Engineer: The target is a DUF1508 domain-containing protein from Burkholderiales, possibly just one domain of it: MIVRFNIDPFEDGQFEYRVTHEGEDLFADAGLSGIEECIAAATDGLGRDAVAAEVAYKGIVSGTYALASLALVSAQIAEHALQTTTAIEEVSHTRDADS

The starting antibody Fv, numbered sequentially along each chain, is: VH: QVQLVQSGAEVKKPGSSVKVSCKASGGNFRSSTIGWVRQAPGQGLEWVGSVLPILSTTNYARKFQGRVTITADKSSNIAYMELTSLRFEDTAVYYCAREKLYTVRTDGGYISTVMDVWGQGTTVTVSS VL: QSALTQPPSASGSPGQSVTISCTGTYNEGRRYNPASWYQQHAGKVPKLMIFEVNKRPSGVPDRFSGSKSGNTASLTVSGLQAEDEADYYCSSGGGIHTKIVFGGGTKLTVL

The predicted pose of the binder on its target:
């Protein structure tokens, strides 16, 4: 089974995550200090039946990762999520300015 | 619509075990957290624990850890609560309920869980 | 002791308004923030009346309203009717590995 980690900015420089499957919220938390901390907390909540998670930051998917990768390289996954969203937002901003 | 139908009343002796079932119809059982709440005669509501079937994850009230096991059968849409080493104080009505998550968005926002659909309750009487 | 404190009883006459309070305490390194209310008539199953502090499920009359100030939630029943006589419970909980807590309950009597 593959779930999605939906990570979003929250108040005061904090973050929230929601873990979803087929559009249904499974569990969530808020007030976390960063994207990596959201990945770590969401991974801890998965139990034994999940095999992978799709990581989305601000609605933009950056990749799908096996459970072992989520646990071992969470910092790299968080950085890639930030970079992917930043790059797409920069492209969108440039196109709005040119129109 | 989601409906929850529970197993019938039980009379048990101290030191024995009870297993209460909760069958869900309608909705998406696999992705719905099922909580268990008990109410002793003349007392308030007390959360026992919860299970999320799709991930097989459980969360138990500290008071019941070591005595309670909550499970779910995704193929039949039935959740179970088993309570062991029964005492007279375990005499209560046991409810199952579907939980839903909400984010309360205010300054210092937080996650809130509610029980929006309840089973009819199962009376468990512990008597010698 | 519950982490959510309610008065044990409240009363009002038909047509009046009654407000029931629920105060969350700081317990075990966590602040409990009440956000939901349940009604239970004698011998019946609990029913969700208020969620997200002030929202009503479909089928709940608009004379039931919720509010919050700090860590105190309030349930107000206006236009009090005989059928409103019941026990009322506030609740808090949410997030990963979060325990669910109910208040001790308030018995509402309609005089």
């Amino acid at each position: 089974m593959i779930v999605r980690f939906n990570i979003d900015p929250f108040e005061d420089g904090q973050f929230e995550y929601r873990v979803t499957h087929e559009g249904e919220d499974l569990f969530a938390d808020a007030g976390l200090s960063g994207i990596e901390e959201c990945i770590a907390a969401a991974t801890d909540g998965l139990g034994r039946d999940a095999v992978a998670a799709e990581v989305a930051y601000k609605g933009i998917v950056s990749g799908t990762y096996a459970l072992a990768s989520l646990a071992l390289v969470s910092a790299q996954i968080a950085e890639h999520a930030l970079q992917t969203t930043t790059a797409i937002e920069e492209v969108s901003h440039t196109r709005d300015a040119d129109s | 619509q989601v409906q929850l139908v529970q197993s019938g009343a039980e009379v048990k002796k101290p030191g024995s075990s009870v297993k209460v079932s909760c069958k869900a119809s309608g909705g998406n059982f696999r992705s719905s957290t099922i909580g268990w709440v008990r109410q002793a005669p003349g007392q308030g509501l007390e959360w026992v624990g919860s299970v999320l079937p799709i991930l097989s994850t459980t969360n138990y009230a500290r008071k019941f850890q070591g005595r309670v096991t909550i499970t779910a059968d995704k193929s039949s849409n039935i959740a179970y609560m088993e309570l062991t080493s029964l005492r007279f104080e375990d005499t209560a009505v046991y409810y199952c309920a579907r939980e839903k998550l909400y984010t309360v968005r205010t300054d210092g926002g937080y996650i809130s869980t509610v029980m929006d659909v309840w089973g009819q309750g199962t009376t468990v009487t512990v008597s010698s | 002791q519950s982490a959510l404190t309610q008065p044990p009883s409240a009363s009002g006459s038909p047509g009046q308004s009654v407000t029931i309070s629920c105060t969350g305490t700081y317990n075990e390194g966590r602040r409990y923030n009440p956000a939901s209310w349940y009604q239970q008539h004698a011998g019946k199953v609990p029913k969700l009346m208020i969620f997200e502090v002030n929202k009503r499920p479909s089928g709940v009359p608009d004379r039931f309203s919720g509010s919050k100030s700090g860590n105190t939630a309030s349930l107000t029943v206006s236009g009090l009717q005989a059928e409103d006589e019941a026990d009322y419970y506030c609740s808090s909980g949410g997030g990963i590995h979060t325990k669910i807590v109910f208040g001790g309950g308030t018995k509402l009597t309609v005089l």

Analyst: Every structure and every change in binding here is computed, not measured.

Engineer: The first trial combines heavy-chain L52F and L101Y with light-chain G95L. L52 rests against target L26, L101 against target F27, and G95 grazes target A28. What happens?

Analyst: The trio is predicted to impair binding severely, and no reliable pose emerges. All three swaps add bulk along one short target strand, so crowding is plausible.

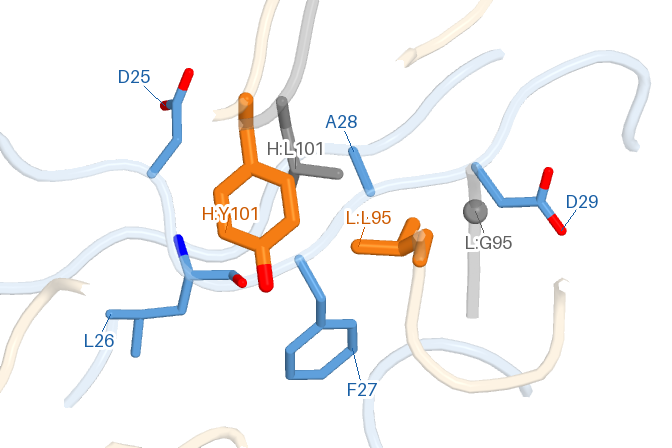
Heavy-chain L101Y and light-chain G95L overlaid on the parent's pose near target D25 to D29, with old side chains gray, new ones orange and target residues blue. In every panel, a dashed line is a polar contact in that particular model; the text follows the consensus of the predictions, so the two can differ.

Engineer: Next come heavy-chain T33S, L55H and T103L. T33 brushes target L26 and T103 brushes F10 and E16, while L55 nestles among target M1, L26, F27 and L46.

Analyst: This is far inferior by the score, with no dependable placement. Polar histidine may suit that greasy patch poorly, though the other swaps could contribute.

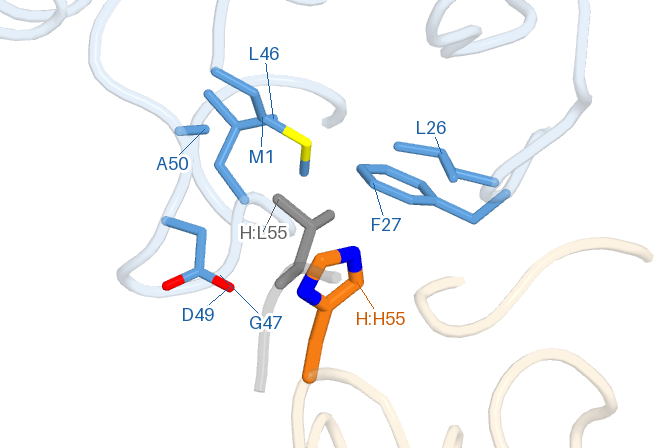
Heavy-chain L55H with target M1, L26, F27 and L46.

Engineer: What about heavy-chain I54R and T57Y in CDR-H2? I54 lies against target M1, H21 and L26, and T57 skims target G45, L46 and G47.

Analyst: They are predicted to be very harmful, and the pose is uncertain. Arginine brings charge to a largely nonpolar contact, and tyrosine may be too large so near the target backbone.

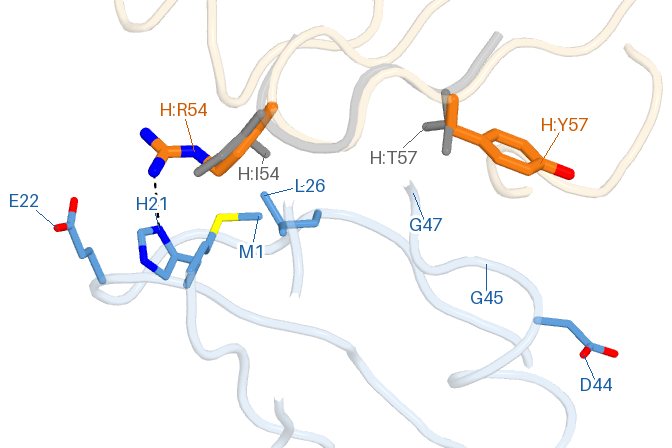
Heavy-chain I54R and T57Y with target M1, H21, L26, G45 and G47.

Engineer: Take heavy-chain L55K, Y110G and I111V. L55 has its hydrophobic patch, Y110 just reaches target F10, and I111 covers target A28 and D29.

Analyst: Predicted binding diminishes sharply, without a trustworthy pose. Both polar replacements for L55 accompany large losses, suggesting a need for a hydrophobe, although neither is tested alone.

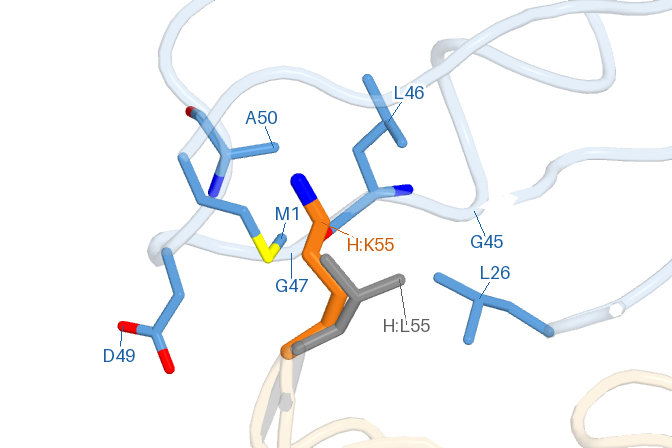
Heavy-chain L55K overlaid on the parent's pose near target M1, L26 and L46.

Engineer: And heavy-chain T113E with light-chain G95N? T113 has no consistent target contact, and G95 only grazes target A28.

Analyst: The pair is predicted to improve binding and becomes the parent. E113 lightly touches target L26 and F27, and N95 target A28 and D29. Elsewhere, heavy-chain T57 gains a hydrogen bond to the target G47 backbone, and heavy-chain L101 meets target D25. The swaps' own contacts are faint, so they may help by settling the whole interface.

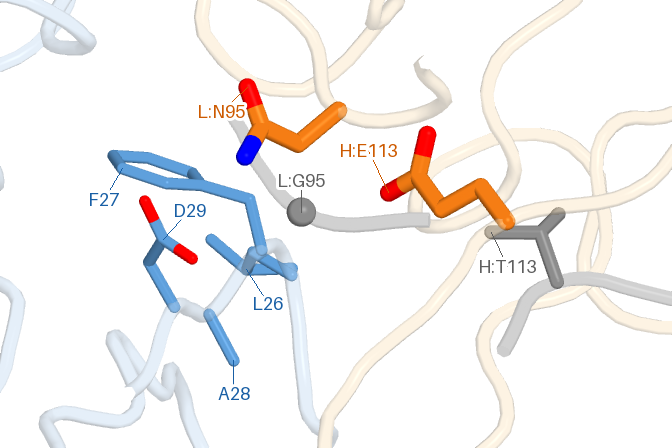
Light-chain G95N and heavy-chain T113E beside target L26 to D29.

Engineer: Now heavy-chain R105G with light-chain R30L and R31N. R105 forms a salt bridge with target E16 but also presses against the like-charged target R18. R30 pairs with target D29, and R31 lies on target G31.

Analyst: These are predicted to be very harmful, leaving no credible pose. Removing two salt-bridging arginines against an acidic target is a likely cause.

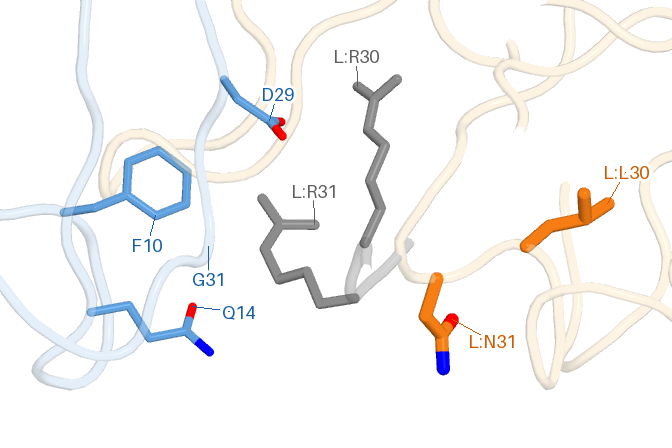
Light-chain R30L and R31N overlaid on the parent's pose near target F10, Q14, D29 and G31.

Engineer: How do heavy-chain L52V and T57Y fare with light-chain R31Y? L52 contacts target L26 and F27, T57 hydrogen-bonds to the backbone of target G45 and G47, and R31 meets target G31.

Analyst: They are far inferior by the score, and the placement is unreliable. Valine may fall short of the hydrophobic pair, while tyrosine probably cannot reproduce threonine's close backbone bonds.

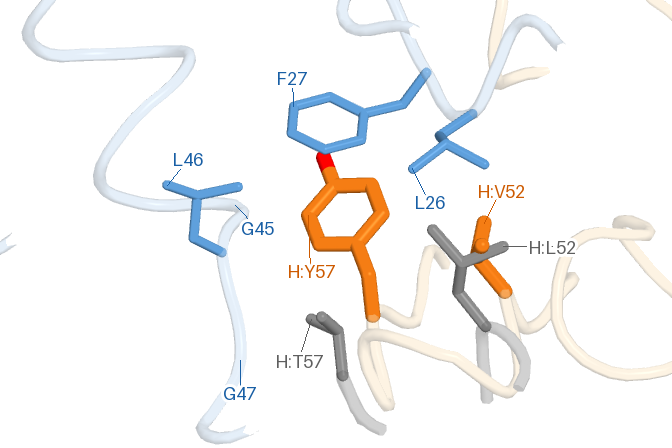
Heavy-chain T57Y and L52V with target L26, F27 and G45 to G47.

Engineer: Consider heavy-chain R105S and I111L in CDR-H3. R105 sits against target E16 and R18, and I111 against target A28 and D29.

Analyst: The combination is predicted to diminish binding. S105 has no lasting contact and L111 keeps only A28, although light-chain H97 gains a bond to the target G45 backbone. The lost salt bridge and reduced packing probably outweigh that.

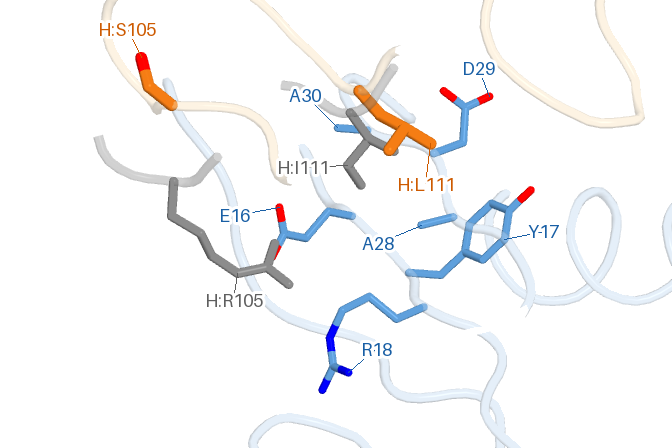
Heavy-chain I111L and R105S with target E16 to R18 and A28 to A30.

Engineer: What of light-chain H97V and I100W in CDR-L3? H97 hydrogen-bonds to target Y17 and contacts F27 and G45. I100 makes no regular target contact.

Analyst: They are predicted to boost binding greatly, and both enter the parent. V97 fits against target F27 and D44, and heavy-chain S31 gains contact with target E24. W100 stays off the target. Valine may fit beside the ring better, or tryptophan may brace the loops; this trial cannot separate the two.

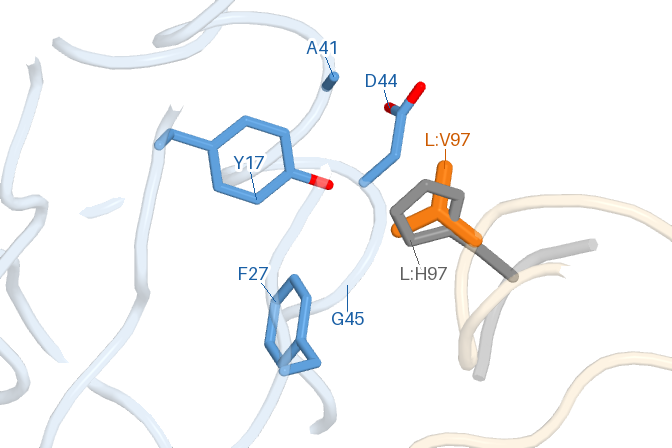
Light-chain H97V with target Y17, F27, A41, D44 and G45.

Engineer: Next are heavy-chain N28R and P53L with light-chain N95K. N28 hydrogen-bonds to target E24, P53 brushes target D49, and N95 bonds to the target A28 backbone.

Analyst: The set is predicted to impair binding badly. R28 forms a salt bridge with E24 and heavy-chain L55 reaches target A50, but L53 loses contact, K95 only skims target L26 and F27, and light-chain V97 leaves target D44. The new charge pair apparently cannot offset losing the backbone bond or the proline's rigidity.

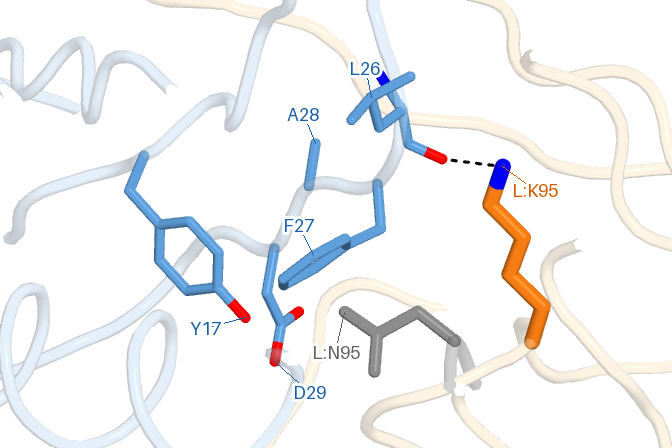
Light-chain N95K with target Y17 and L26 to D29.

Engineer: Suppose we take heavy-chain N28T and E113D with light-chain Y32F. N28 bonds to target E24, E113 grazes target L26 and F27, and Y32 lies against target F10 and A30.

Analyst: That is inferior by the score. T28 loses the hydrogen bond, D113 no longer reaches the target, and F32 retains only A30. Each swap is conservative but trims a side chain, so reach seems to matter.

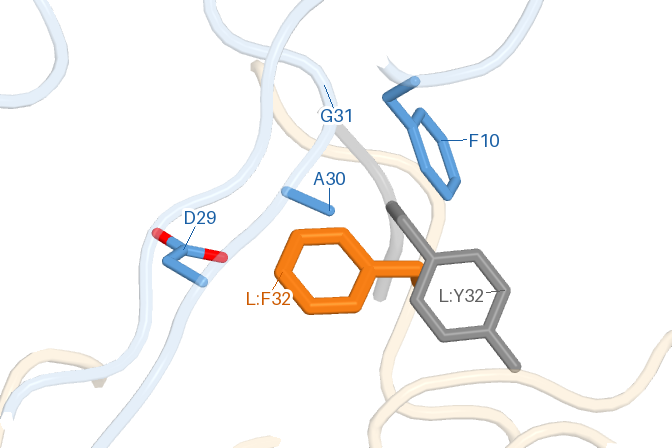
Light-chain Y32F with target F10 and D29 to G31.

Engineer: And heavy-chain S31G, E99H and D107G? S31 touches and hydrogen-bonds to target E24. Neither E99 nor D107 holds a target contact.

Analyst: Together they are predicted to be helpful, giving a new parent. G31 brushes target D25 and L26, while H99 and G107 remain out of contact. Light-chain N95 gains target F27, but heavy-chain L55 loses it, and heavy-chain T103 loses a bond to target D25. Contacts hardly explain the gain; shedding two negative charges near an acidic target might.

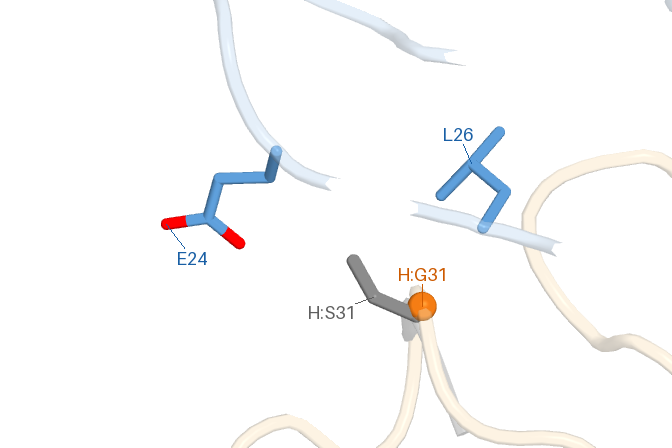
Heavy-chain S31G with target E24 and L26.

Engineer: What about heavy-chain G31S and T57R with light-chain N95G? G31 skims target D25 and L26, and T57 bonds to the target G45 and G47 backbone. N95 touches target F27 and bonds to Y17 and the A28 backbone.

Analyst: These are predicted to be harmful. S31 regains E24, but R57 merely leans on G47, and G95 holds nothing. Other contacts reshuffle, with heavy-chain N28 losing its bond to target E24. The missing hydrogen bonds at 57 and 95 are the likeliest cost.

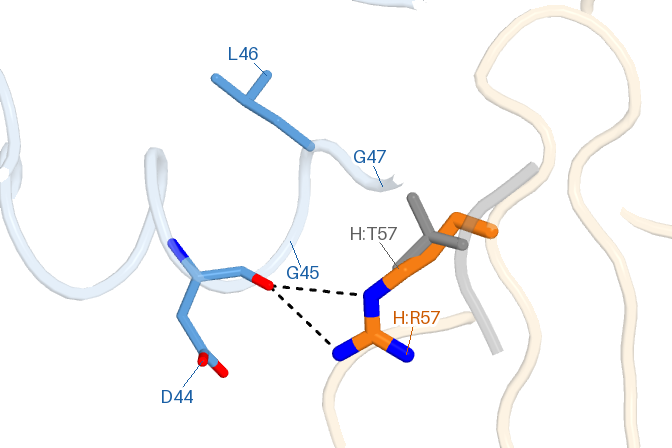
Heavy-chain T57R with target D44 to G47.

Engineer: Take heavy-chain Y110S and light-chain I96L. Y110 only grazes target A28, and I96 rests on target F27.

Analyst: Predicted binding diminishes steeply. S110 loses contact, while L96 still meets F27. Heavy-chain L55 picks up that ring, but heavy-chain L52 and light-chain N95 leave it, and N95 loses its bond to target Y17. The tyrosine may support the loops, or isoleucine's branching may position its neighbors.

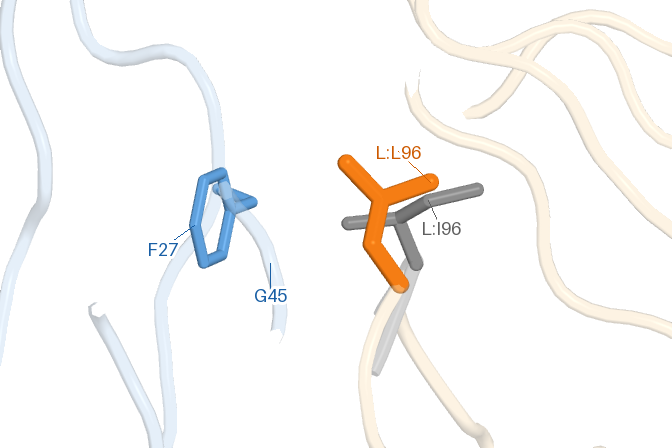
Light-chain I96L with target F27 and G45.

Engineer: How about heavy-chain R105H with light-chain R31Y? In this parent R105 only brushes target F10 and E16, and R31 lies on target G31.

Analyst: The pair is predicted to be harmless but no real help, so the parent stays. H105 settles against target R18 and Y31 against target Q14, while heavy-chain I54 loses target H21. With the R105 salt bridge already absent, these swaps seem to trade comparable contacts.

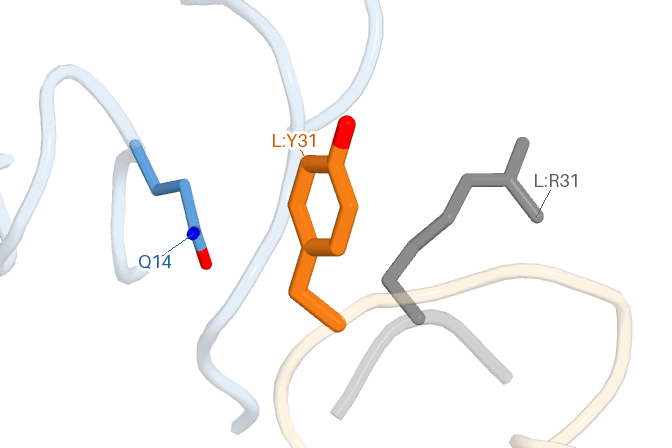
Light-chain R31Y near target Q14, with the parent overlaid on the new pose.

Engineer: Now light-chain Y32K and N95P. Y32 covers target F10 and A30, and N95 engages target Y17, F27 and A28.

Analyst: They are predicted to impair binding. K32 only skims the tyrosine's partners and P95 makes no stable contact, though heavy-chain L55 and T103 regain target F27 and D25, respectively. Lysine lacks a flat ring and proline cannot donate hydrogen bonds, which probably explains the loss.

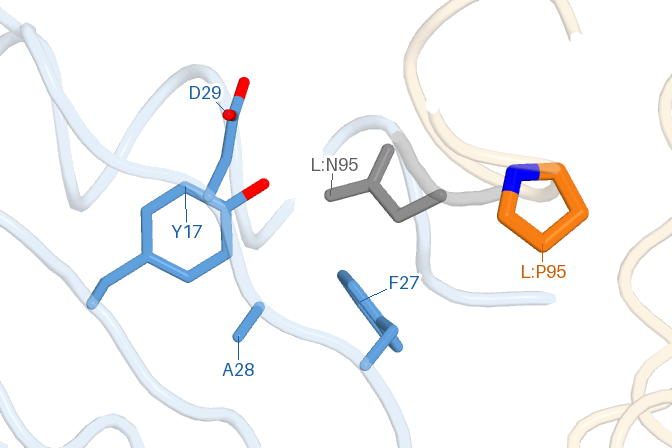
Light-chain N95P with target Y17 and F27 to D29.

Engineer: And heavy-chain G31M and G108Y? G31 lightly touches target D25 and L26, and G108 target R18.

Analyst: By the score, these are about level with the parent and are not kept. M31 lies against target E24 and L26, Y108 grazes target E11, and heavy-chain N28 loses its bond to E24. There seems to be room for bulk, but the added packing may only offset the lost bond.

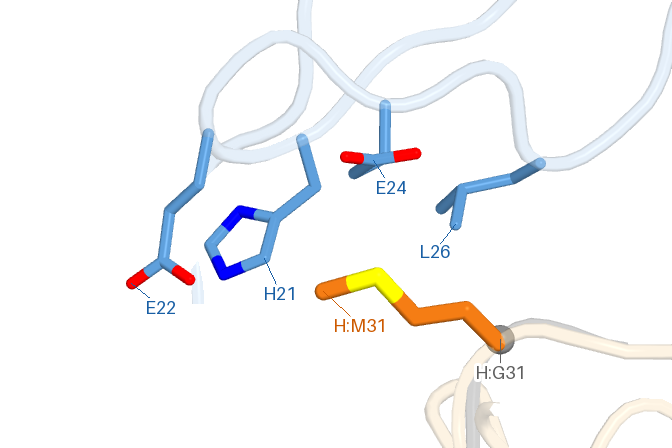
Heavy-chain G31M with target H21, E22, E24 and L26.

Engineer: What do heavy-chain L52D and G109S do? L52 rests against target F27, and G109 brushes target E16 and R18.

Analyst: They are predicted to be very harmful. D52 just skims target L26, and S109 loses contact. Heavy-chain R105 regains target E16, but bonds to target E24 and Y17 disappear, and heavy-chain L55 trades target M1 for F27. A carboxylate probably suits this hydrophobic spot poorly, though losing glycine's flexibility could also matter.

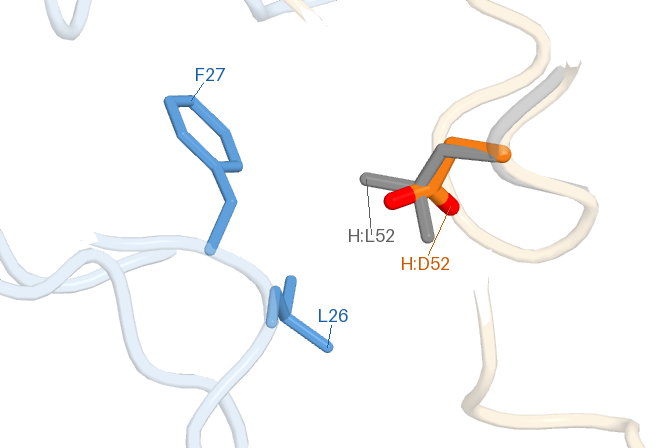
Heavy-chain L52D with target L26 and F27.

Engineer: Which design is best overall?

Analyst: The one carrying heavy-chain S31G, E99H, D107G and T113E with light-chain G95N, H97V and I100W. It is far superior to the start by the score, and its interface is modelled with confidence: VH: QVQLVQSGAEVKKPGSSVKVSCKASGGNFRGSTIGWVRQAPGQGLEWVGSVLPILSTTNYARKFQGRVTITADKSSNIAYMELTSLRFEDTAVYYCARHKLYTVRTGGGYISEVMDVWGQGTTVTVSS VL: QSALTQPPSASGSPGQSVTISCTGTYNEGRRYNPASWYQQHAGKVPKLMIFEVNKRPSGVPDRFSGSKSGNTASLTVSGLQAEDEADYYCSSGGNIVTKWVFGGGTKLTVL

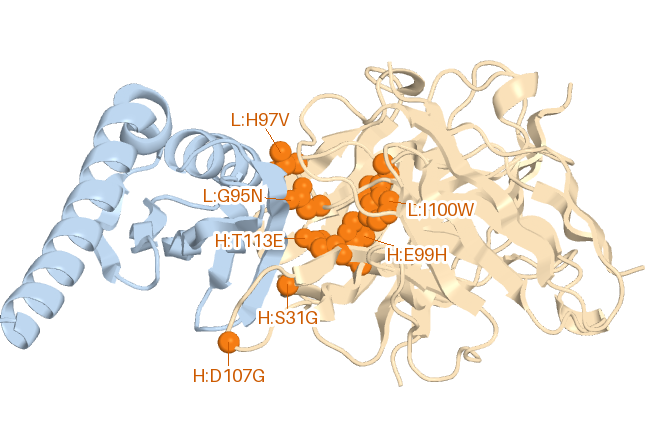
The final complex, with the target pale blue, the binder pale orange and side chains that differ from the start as orange spheres.

Engineer: So what does this target want from a binder?

Analyst: The predictions favor aliphatic side chains around target F27, supplied by heavy-chain L52 and L101 and light-chain I96 and V97. Heavy-chain I54 and L55 extend that cover across target M1, H21, L26 and L46, and light-chain Y32 lays a ring against target F10 and A30.

They also favor polar groups with the right reach. Light-chain N95 bonds to target Y17 and, like heavy-chain E113, to the target A28 backbone, while heavy-chain T57 bonds to the backbone of target G45 and G47. The target's acids find partners too: E24 in heavy-chain N28, D29 in light-chain R30, and D49 in heavy-chain S56 and framework K74.

The predictions argue against polar or charged residues at heavy-chain 52, 54 and 55, bulk at heavy-chain 57, shrinking heavy-chain Y110, and replacing light-chain N95. Heavy-chain 31, 105 and 108 and light-chain 31 look more forgiving. Since every trial combines swaps, each preference for a single position remains an inference.